Antibody mutations against a thiamine-binding domain protein

The target is a thiamine-binding protein domain-containing protein from Desulfovibrionales. Its site is a mostly helical surface with adjoining loops, mixing charged, polar and nonpolar side chains.

Target sequence: MNVLAELSIFPMDKGDSLAPYVARAVTIIQQSGLAYTFGPMSTVIEGRWDQVMDVVGRCQADLAADCDRILVYLRLDCRRGREDAIGSKVRSVEAELAGT

The binder is an antibody Fv with a heavy chain (HC) and a light chain (LC).

Starting design: VH: QVQLQQSGPRLVRPSQTLSLTCAISGDSITSDWVDWSWIRQSPSRGLEWLGRTIYRSRWKNEYAVSVKSRITVNPDTSRNQFTLQLNSVTPEDTALYYCARQAVGFDDRGFDYWGQGTLVTVSS VL: QSALTQPASVSGSPGQSITISCTGTSSDIGLGSFVTWYQQHPDKAPKVLLYYLNKRASGVSSRFSGSKSGNTASLTISGLQAEDQADYHCSSLKLGGGYVFGGGTKLTVL

Backbone model:
């Protein structure tokens, strides 16, 4: 079963700038080797359930080293027999827009 | 016990392709959360990561920007090994080349197993 | 290339404590990037000593510890022993991806 995960993770105790902390999480996601797309409010990750949840756990553990409060938003789309969900979802929308 | 055994020529002429092989025992090249890298070491540059091959349901590769145009890392599942090909070498590619296992899962411990090293000299 | 700066050499006497520095930028050390230390004896491959800044690999003595301040990571070896004579390399997974290494530090035990 393929999982498409939308992750937003950031500290609640750092006030000024979240970008360095988000960059740490995105670096962990990139290092994992899973397919992903970084967006302005969230990062989309694709893989098996165990792979995706391992990466999310690593992101939280990394921030937990120096952050007292961490907010994690995670939305999952689990679909049997689907692969390349990131690419296909973008292409489906692009196809509809091209009809405009 | 995980062991990485390197093989390949130690002398390569400029403009030729450097080819090295890393055979894996005690682990599988498709094992979860480990990736397979090539790293080289020279007195002038120290340790330098070159690239890795990654299996996450399918194969993909990642390469260091400095060599990206010249490098290929190829997995061979049937022989449980992976290769380095570095094209168009110059004397500046002279180095001690290592293959290494890269732990990348929840318990990431860096490059935890290394081959014995192959000193490759690029000279005419 | 050496993106991280280490001293070329450090020396100490048995029983002393020594520190090896590893200096980078905010993107490779300062902002919580992964730091790994490797020990390399002559004619041998590097061996993981510390990972995630201060976690010791299996079998590594508690005499080895790691820390950072600002853009500098530090390896401290307390109770120096003759067998600690080796080259020490730092590395980091920099923000945005890619592994960078220090130039290495030769530790001499006097």
């Amino acid at each position: 079963m393929n999982v498409l995960a939308e992750l937003s993770i950031f500290p609640m105790d750092k006030g000024d700038s979240l970008a360095p902390y988000v960059a740490r999480a995105v670096t962990i996601i990139q290092q994992s080797g899973l397919a992903y797309t970084f967006g302005p409010m969230s990062t989309v990750i694709e893989g098996r359930w165990d792979q995706v949840m391992d990466v999310v756990g690593r992101c939280q553990a990394d921030l937990a080293a120096d952050c007292d409060r961490i907010l994690v938003y995670l939305r999952l789309d689990c679909r049997r027999g689907r692969e390349d969900a990131i690419g296909s979802k973008v292409r489906s929308v692009e196809a509809e827009l091209a009809g405009t | 016990q995980v062991q990485l055994q390197q093989s390949g020529p130690r002398l390569v002429r400029p403009s030729q392709t450097l080819s090295l092989t890393c055979a894996i025992s005690g682990d599988s090249i498709t094992s979860d959360w480990v990736d397979w890298s090539w790293i080289r070491q020279s007195p002038s540059r120290g340790l330098e990561w070159l690239g890795r091959t990654i299996y996450r349901s399918r194969w993909k590769n990642e390469y260091a920007v400095s060599v990206k145009s010249r490098i290929t890392v190829n997995p061979d599942t049937s022989r449980n090994q992976f290769t380095l090909q570095l094209n168009s070498v110059t004397p500046e590619d002279t180095a001690l080349y290592y293959c290494a296992r890269q732990a990348v899962g929840f318990d990431d411990r860096g490059f935890d197993y290394w081959g014995q090293g192959t000193l490759v000299t690029v000279s005419s | 290339q050496s993106a991280l700066t280490q001293p070329a050499s450090v020396s100490g006497s048995p029983g002393q404590s020594i520190t090896i520095s590893c200096t980078g930028t905010s993107s490779d050390i300062g902002l919580g990037s992964f730091v790994t230390w490797y020990q390399q004896h002559p004619d041998k491959a590097p061996k993981v000593l510390l990972y995630y800044l201060n976690k010791r690999a299996s079998g590594v003595s508690s005499r080895f510890s790691g820390s950072k301040s600002g853009n500098t990571a530090s390896l401290t070896i307390s109770g120096l022993q003759a067998e600690d004579q080796a080259d020490y390399h730092c590395s980091s997974l920099k923000l945005g991806g890619g592994y960078v290494f220090g130039g290495g530090t030769k530790l001499t035990v006097l």

All structures and outcomes here are computed predictions, and none comes from an experiment. Numbering is sequential along each chain, and residues without an HC or LC label belong to the target. Each mutant is compared with the parent sequence, the best design up to that point.

1. If HC F106R is the only difference from the parent sequence, does binding remain the same? Result: Yes, predicted binding is about the same, and the parent stays. HC Phe106, in CDR-H3, rests against target Asp54, Gly57 and Arg58. Arginine contacts only Asp54 but forms a salt bridge with it, which may offset the lost packing.

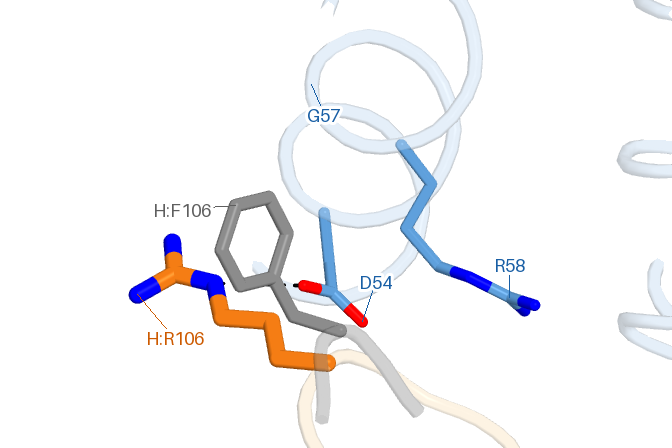
HC F106R with target Asp54, Gly57 and Arg58, showing the old side chain in gray, the new in orange and the target residues in blue. Dashes in these pictures mark polar contacts in a single prediction; only those that persist from model to model count as bonds in the text.

2. How does the HC I54L/LC G32F mutant bind compared with the parent sequence? Result: It is predicted to bind more tightly and becomes the parent. HC Leu54 meets target Gly33 as isoleucine does. In CDR-L1, LC Gly32 hardly reaches the target, whereas phenylalanine lies against Arg24 and Thr27. That added surface plausibly helps, though the two mutations are tested together.

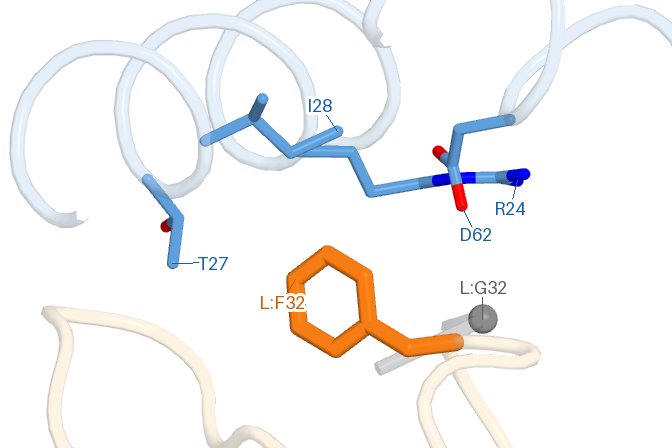
LC G32F with target Arg24, Thr27, Ile28 and Asp62.

3. Does HC D32Q/LC F32R raise binding? Result: It doesn't; it lowers predicted binding sharply and is dropped. HC Gln32 replaces a salt bridge to target Arg48 with a hydrogen bond and packing. LC Arg32 only grazes Arg24 and Thr27, and its positive charge may be unwelcome near Arg24. Either mutation could contribute.

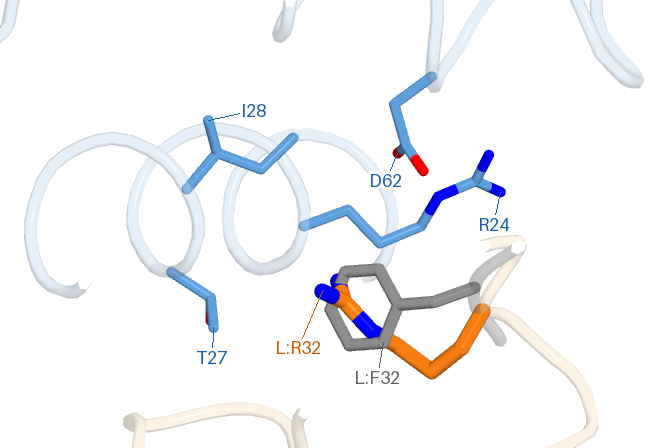
LC F32R with target Arg24, Thr27, Ile28 and Asp62.

4. Does the HC D35E/R52S mutant lose its grip on the target? Result: Yes, its predicted grip loosens greatly, and the parent stays. In the parent, HC Arg52 hydrogen-bonds to the backbone of target Gln31, which HC Asp35 just brushes. Serine may be too short for that bond, but the mutant cannot be placed reliably on the target, so its contacts are unknown.

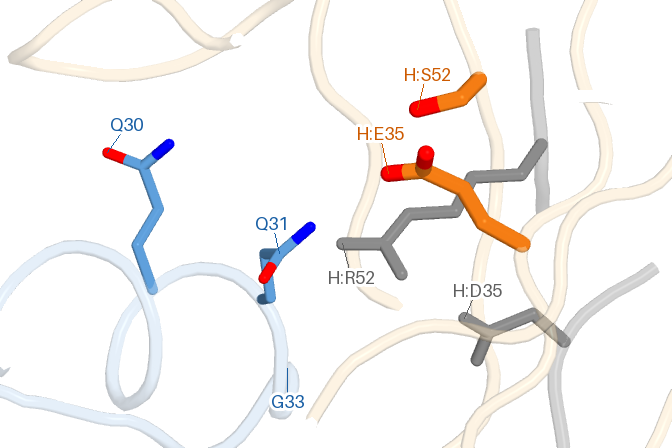
HC D35E/R52S with target Gln30, Gln31 and Gly33.

5. With HC W33Q as the sole change, does binding remain the same? Result: Yes, modelled binding is about level, and the parent stays. HC Trp33 covers target Ser32, Leu34, Gln51, Asp54 and Val55, while glutamine merely skims Arg48 and Asp50. HC Arg52 gains a hydrogen bond to the Gln30 backbone, but the contacts do not fully explain why losing so much packing costs so little.

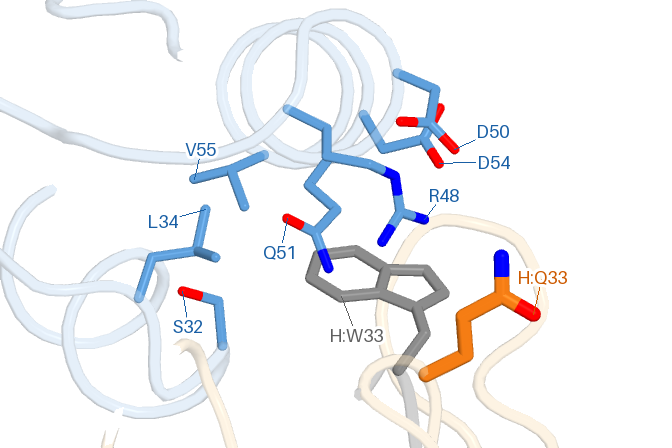
HC W33Q with target Ser32, Leu34, Arg48, Asp50, Gln51, Asp54 and Val55.

6. How does the LC F32S mutant compare with the parent sequence? Result: It is predicted to bind more weakly and is set aside. Serine makes no lasting contact where the ring lies against target Arg24 and Thr27. Although LC Ser33 gains a hydrogen bond to Asp62, this single mutation suggests that the ring's packing is worth more.

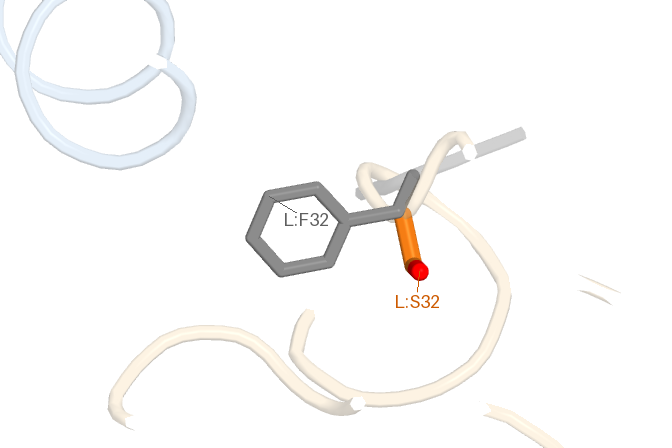
LC F32S, with the old binder laid onto the new pose and no target residue near enough to draw.

7. Does HC W33T/F106Y raise binding? Result: It doesn't; predicted binding is essentially flat, and neither mutation is kept. HC Thr33 gives up the broad tryptophan contact, and HC Tyr106 keeps target Asp54 but leaves Gly57, Arg58 and Ala61. A new backbone hydrogen bond from LC Ser33 to Asp62 may partly compensate.

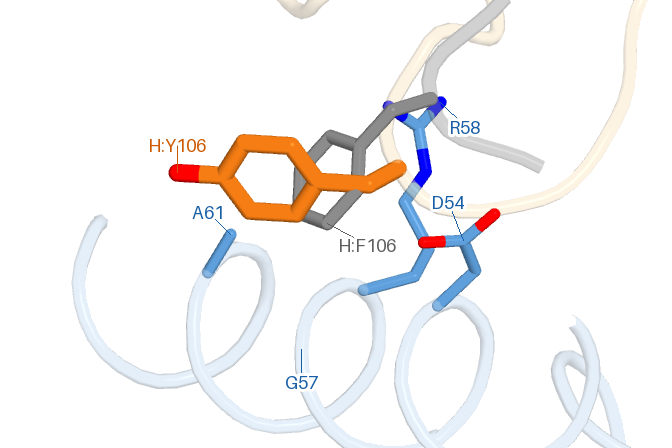
HC F106Y with target Asp54, Gly57, Arg58 and Ala61.

8. If only HC D32T/LC L95K is introduced, does binding remain the same? Result: Yes, computed binding is about equal, and the parent stays. HC Thr32 trades the salt bridge with target Arg48 for a hydrogen bond and retains the backbone bond to Gln51, so a charge here seems dispensable. LC Lys95 contacts Ala23 as leucine does, probably through its hydrocarbon stem.

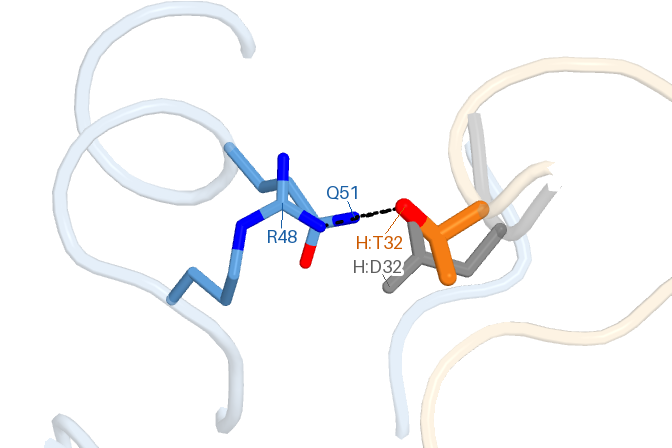
HC D32T with target Arg48 and Gln51.

9. How does the HC W33L/R52K mutant bind relative to the parent sequence? Result: It is expected to bind more weakly and is dropped. HC Leu33 preserves most of the tryptophan's contacts, and HC Lys52 still bonds to the target Gln31 backbone, but packing on Ile28, Gly33 and Arg58 is lost elsewhere. Since other replacements of HC Trp33 are tolerated, lysine is the likelier cause, though it is not tested alone.

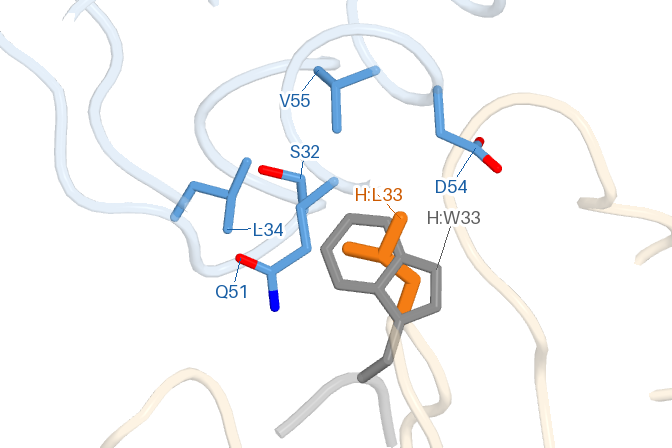
HC W33L with target Ser32, Leu34, Gln51, Asp54 and Val55.

10. Does the HC R56H mutant lose its grip? Result: Yes, its modelled grip loosens greatly, so arginine stays. In CDR-H2, HC Arg56 hydrogen-bonds to the backbone of target Ser32 and rests on Gly33. Histidine does both and also reaches Leu34 and Gln51, while HC Trp33 loses Leu34 and HC Val104 loses Ser32. These contacts do not explain so large a drop; arginine's charge or length may matter.

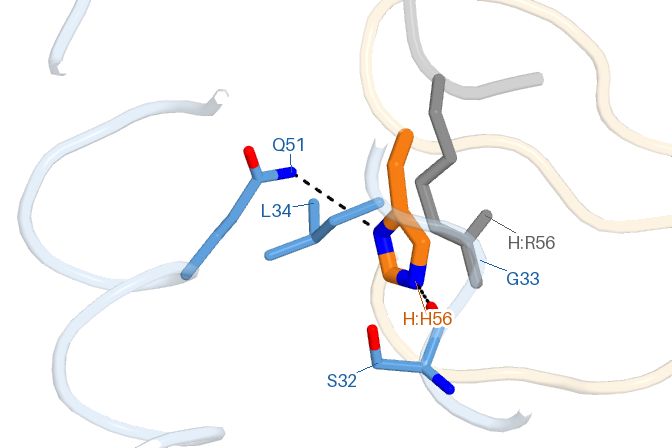
HC R56H with target Ser32, Gly33, Leu34 and Gln51.

11. If LC S33N is the only difference, does binding remain the same? Result: No, predicted binding increases, and this mutant becomes the parent. Serine grazes target Asp62 and Ala65, and asparagine grazes only Ala65. The benefit may be indirect: LC Tyr52 gains a hydrogen bond to Asp62, LC Leu31 settles against Pro20, and HC Lys60 against Gly33.

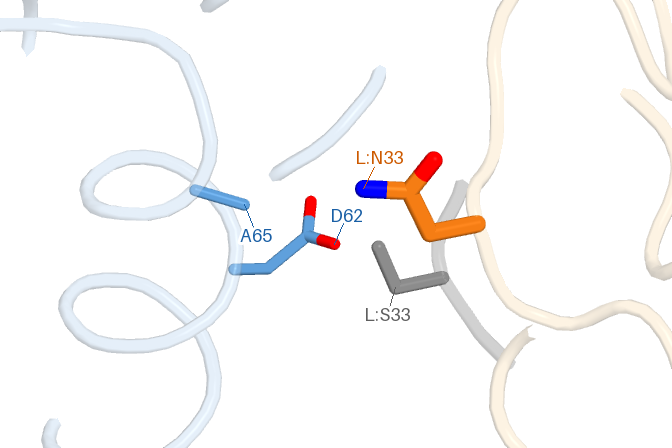
LC S33N with target Asp62 and Ala65.

12. How does the HC V104T mutant bind compared with the parent sequence? Result: It is predicted to bind much as the parent does, and valine stays. Both residues hydrogen-bond to target Arg58 through their backbone, an interaction that a side chain of similar shape has little reason to disturb.

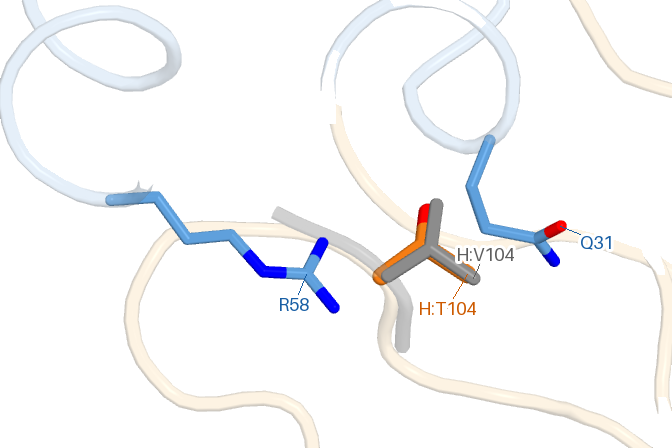
HC V104T with target Gln31 and Arg58.

13. Does LC G96L raise binding? Result: It doesn't; computed binding is about flat, and glycine stays. In CDR-L3, leucine adds packing against target Thr27 and Gln30, but the glycine's backbone hydrogen bond to Gln30 disappears, as does that of LC Gly98 to Gln31. The gains and losses may cancel.

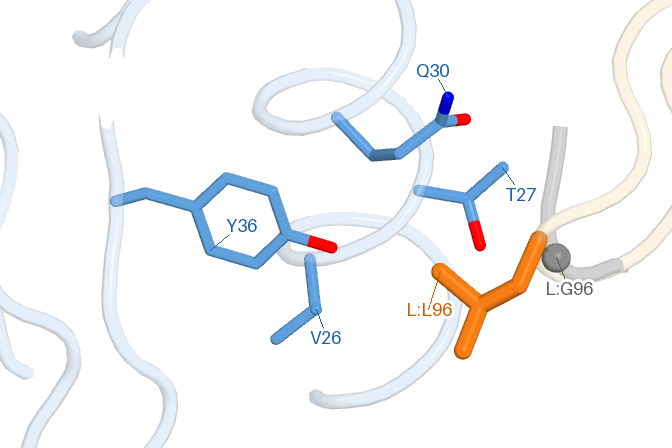
LC G96L with target Val26, Thr27, Gln30 and Tyr36.

14. Does the HC L54S mutant lose its grip? Result: Yes, its predicted grip loosens, and leucine stays. HC Leu54 sits against target Gly33, which serine scarcely reaches. Glycine leaves the loop backbone exposed, and a larger nonpolar side chain such as leucine or isoleucine probably covers it better.

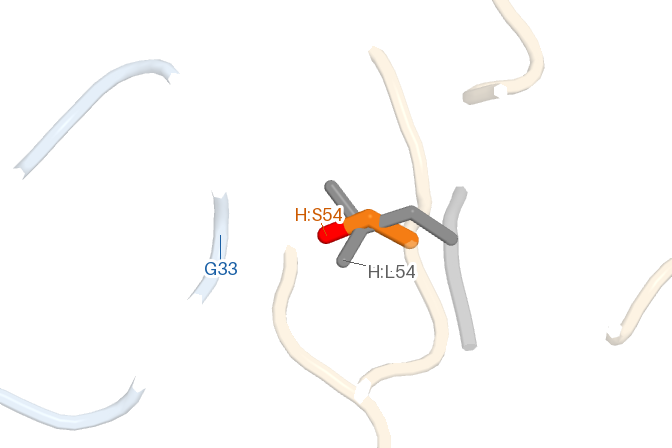
HC L54S with target Gly33.

15. With only HC D35S/V104I added, does binding remain the same? Result: No, predicted binding increases, and both mutations carry forward. HC Ile104 nestles against target Ser32, replacing the valine's backbone bond to Arg58, and HC Phe106 gains contact with Ala61. HC Ser35 has no lasting target contact where aspartate brushes Gln31. Added packing, removal of a negative charge, or both could be responsible.

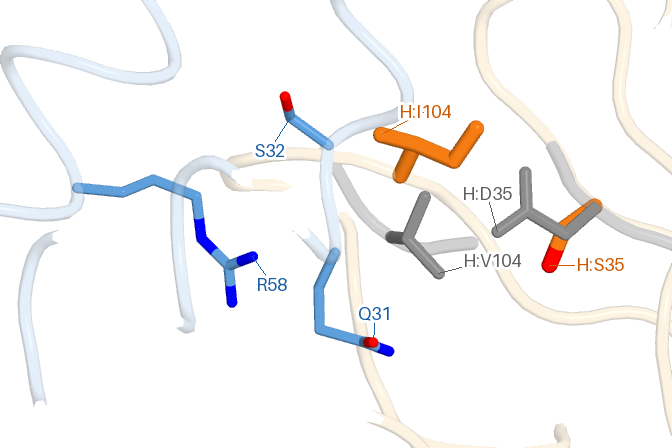
HC D35S/V104I with target Gln31, Ser32 and Arg58.

16. How does the LC Y52K/G97Y mutant compare with the parent sequence? Result: It is predicted to bind far more weakly and is dropped. LC Tyr52 hydrogen-bonds to target Asp62 and lies against Ala65; lysine keeps neither contact, despite a charge opposite to that of Asp62. LC Tyr97 only skims Gln31, and its neighbor LC Gly98 loses a backbone bond to that residue. Both the lost tyrosine and the added bulk may contribute.

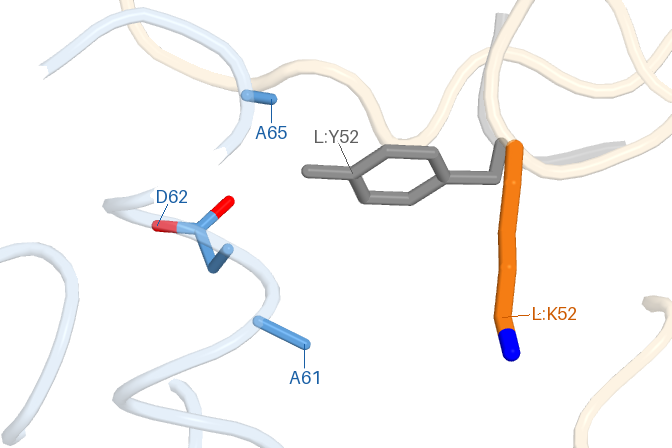
LC Y52K with target Ala61, Asp62 and Ala65.

The best design overall is mutant 15, which carries HC D35S/I54L/V104I and LC G32F/S33N. It is predicted to bind far better than the starting design, and its interface is modelled with confidence.

Final design: VH: QVQLQQSGPRLVRPSQTLSLTCAISGDSITSDWVSWSWIRQSPSRGLEWLGRTLYRSRWKNEYAVSVKSRITVNPDTSRNQFTLQLNSVTPEDTALYYCARQAIGFDDRGFDYWGQGTLVTVSS VL: QSALTQPASVSGSPGQSITISCTGTSSDIGLFNFVTWYQQHPDKAPKVLLYYLNKRASGVSSRFSGSKSGNTASLTISGLQAEDQADYHCSSLKLGGGYVFGGGTKLTVL

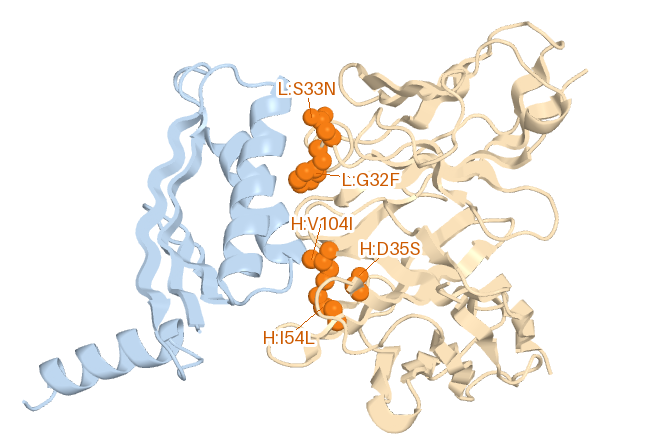
The whole final complex, with the target in pale blue, the binder in pale orange and side chains that differ from the start as orange spheres.

On the light chain, the predictions favor an aromatic ring at LC position 32 against target Arg24 and Thr27, flanked by nonpolar LC Leu31 and LC Phe34. They also favor LC Asn33, apparently for indirect reasons, with LC Tyr52 reaching Asp62 and Ala65.

On the heavy chain, they favor long basic side chains along the target backbone from Gln31 to Gly33, most clearly HC Arg56 and probably HC Arg52, with a nonpolar residue at HC position 54. Small, neutral HC Ser35 and nonpolar HC Ile104 are favored as a pair. HC Asp108 forms a salt bridge with Arg58 and HC Lys60 bonds to the Gly33 backbone, but neither is tested. HC Trp33 and HC Phe106 tolerate some replacements despite their broad contacts.

The predictions argue against serine at LC position 32 or HC position 54, and against histidine at HC position 56. They also disfavor the pairs that put arginine at LC position 32 or replace HC Arg52 or LC Tyr52, although each mutation's share in those losses is unresolved.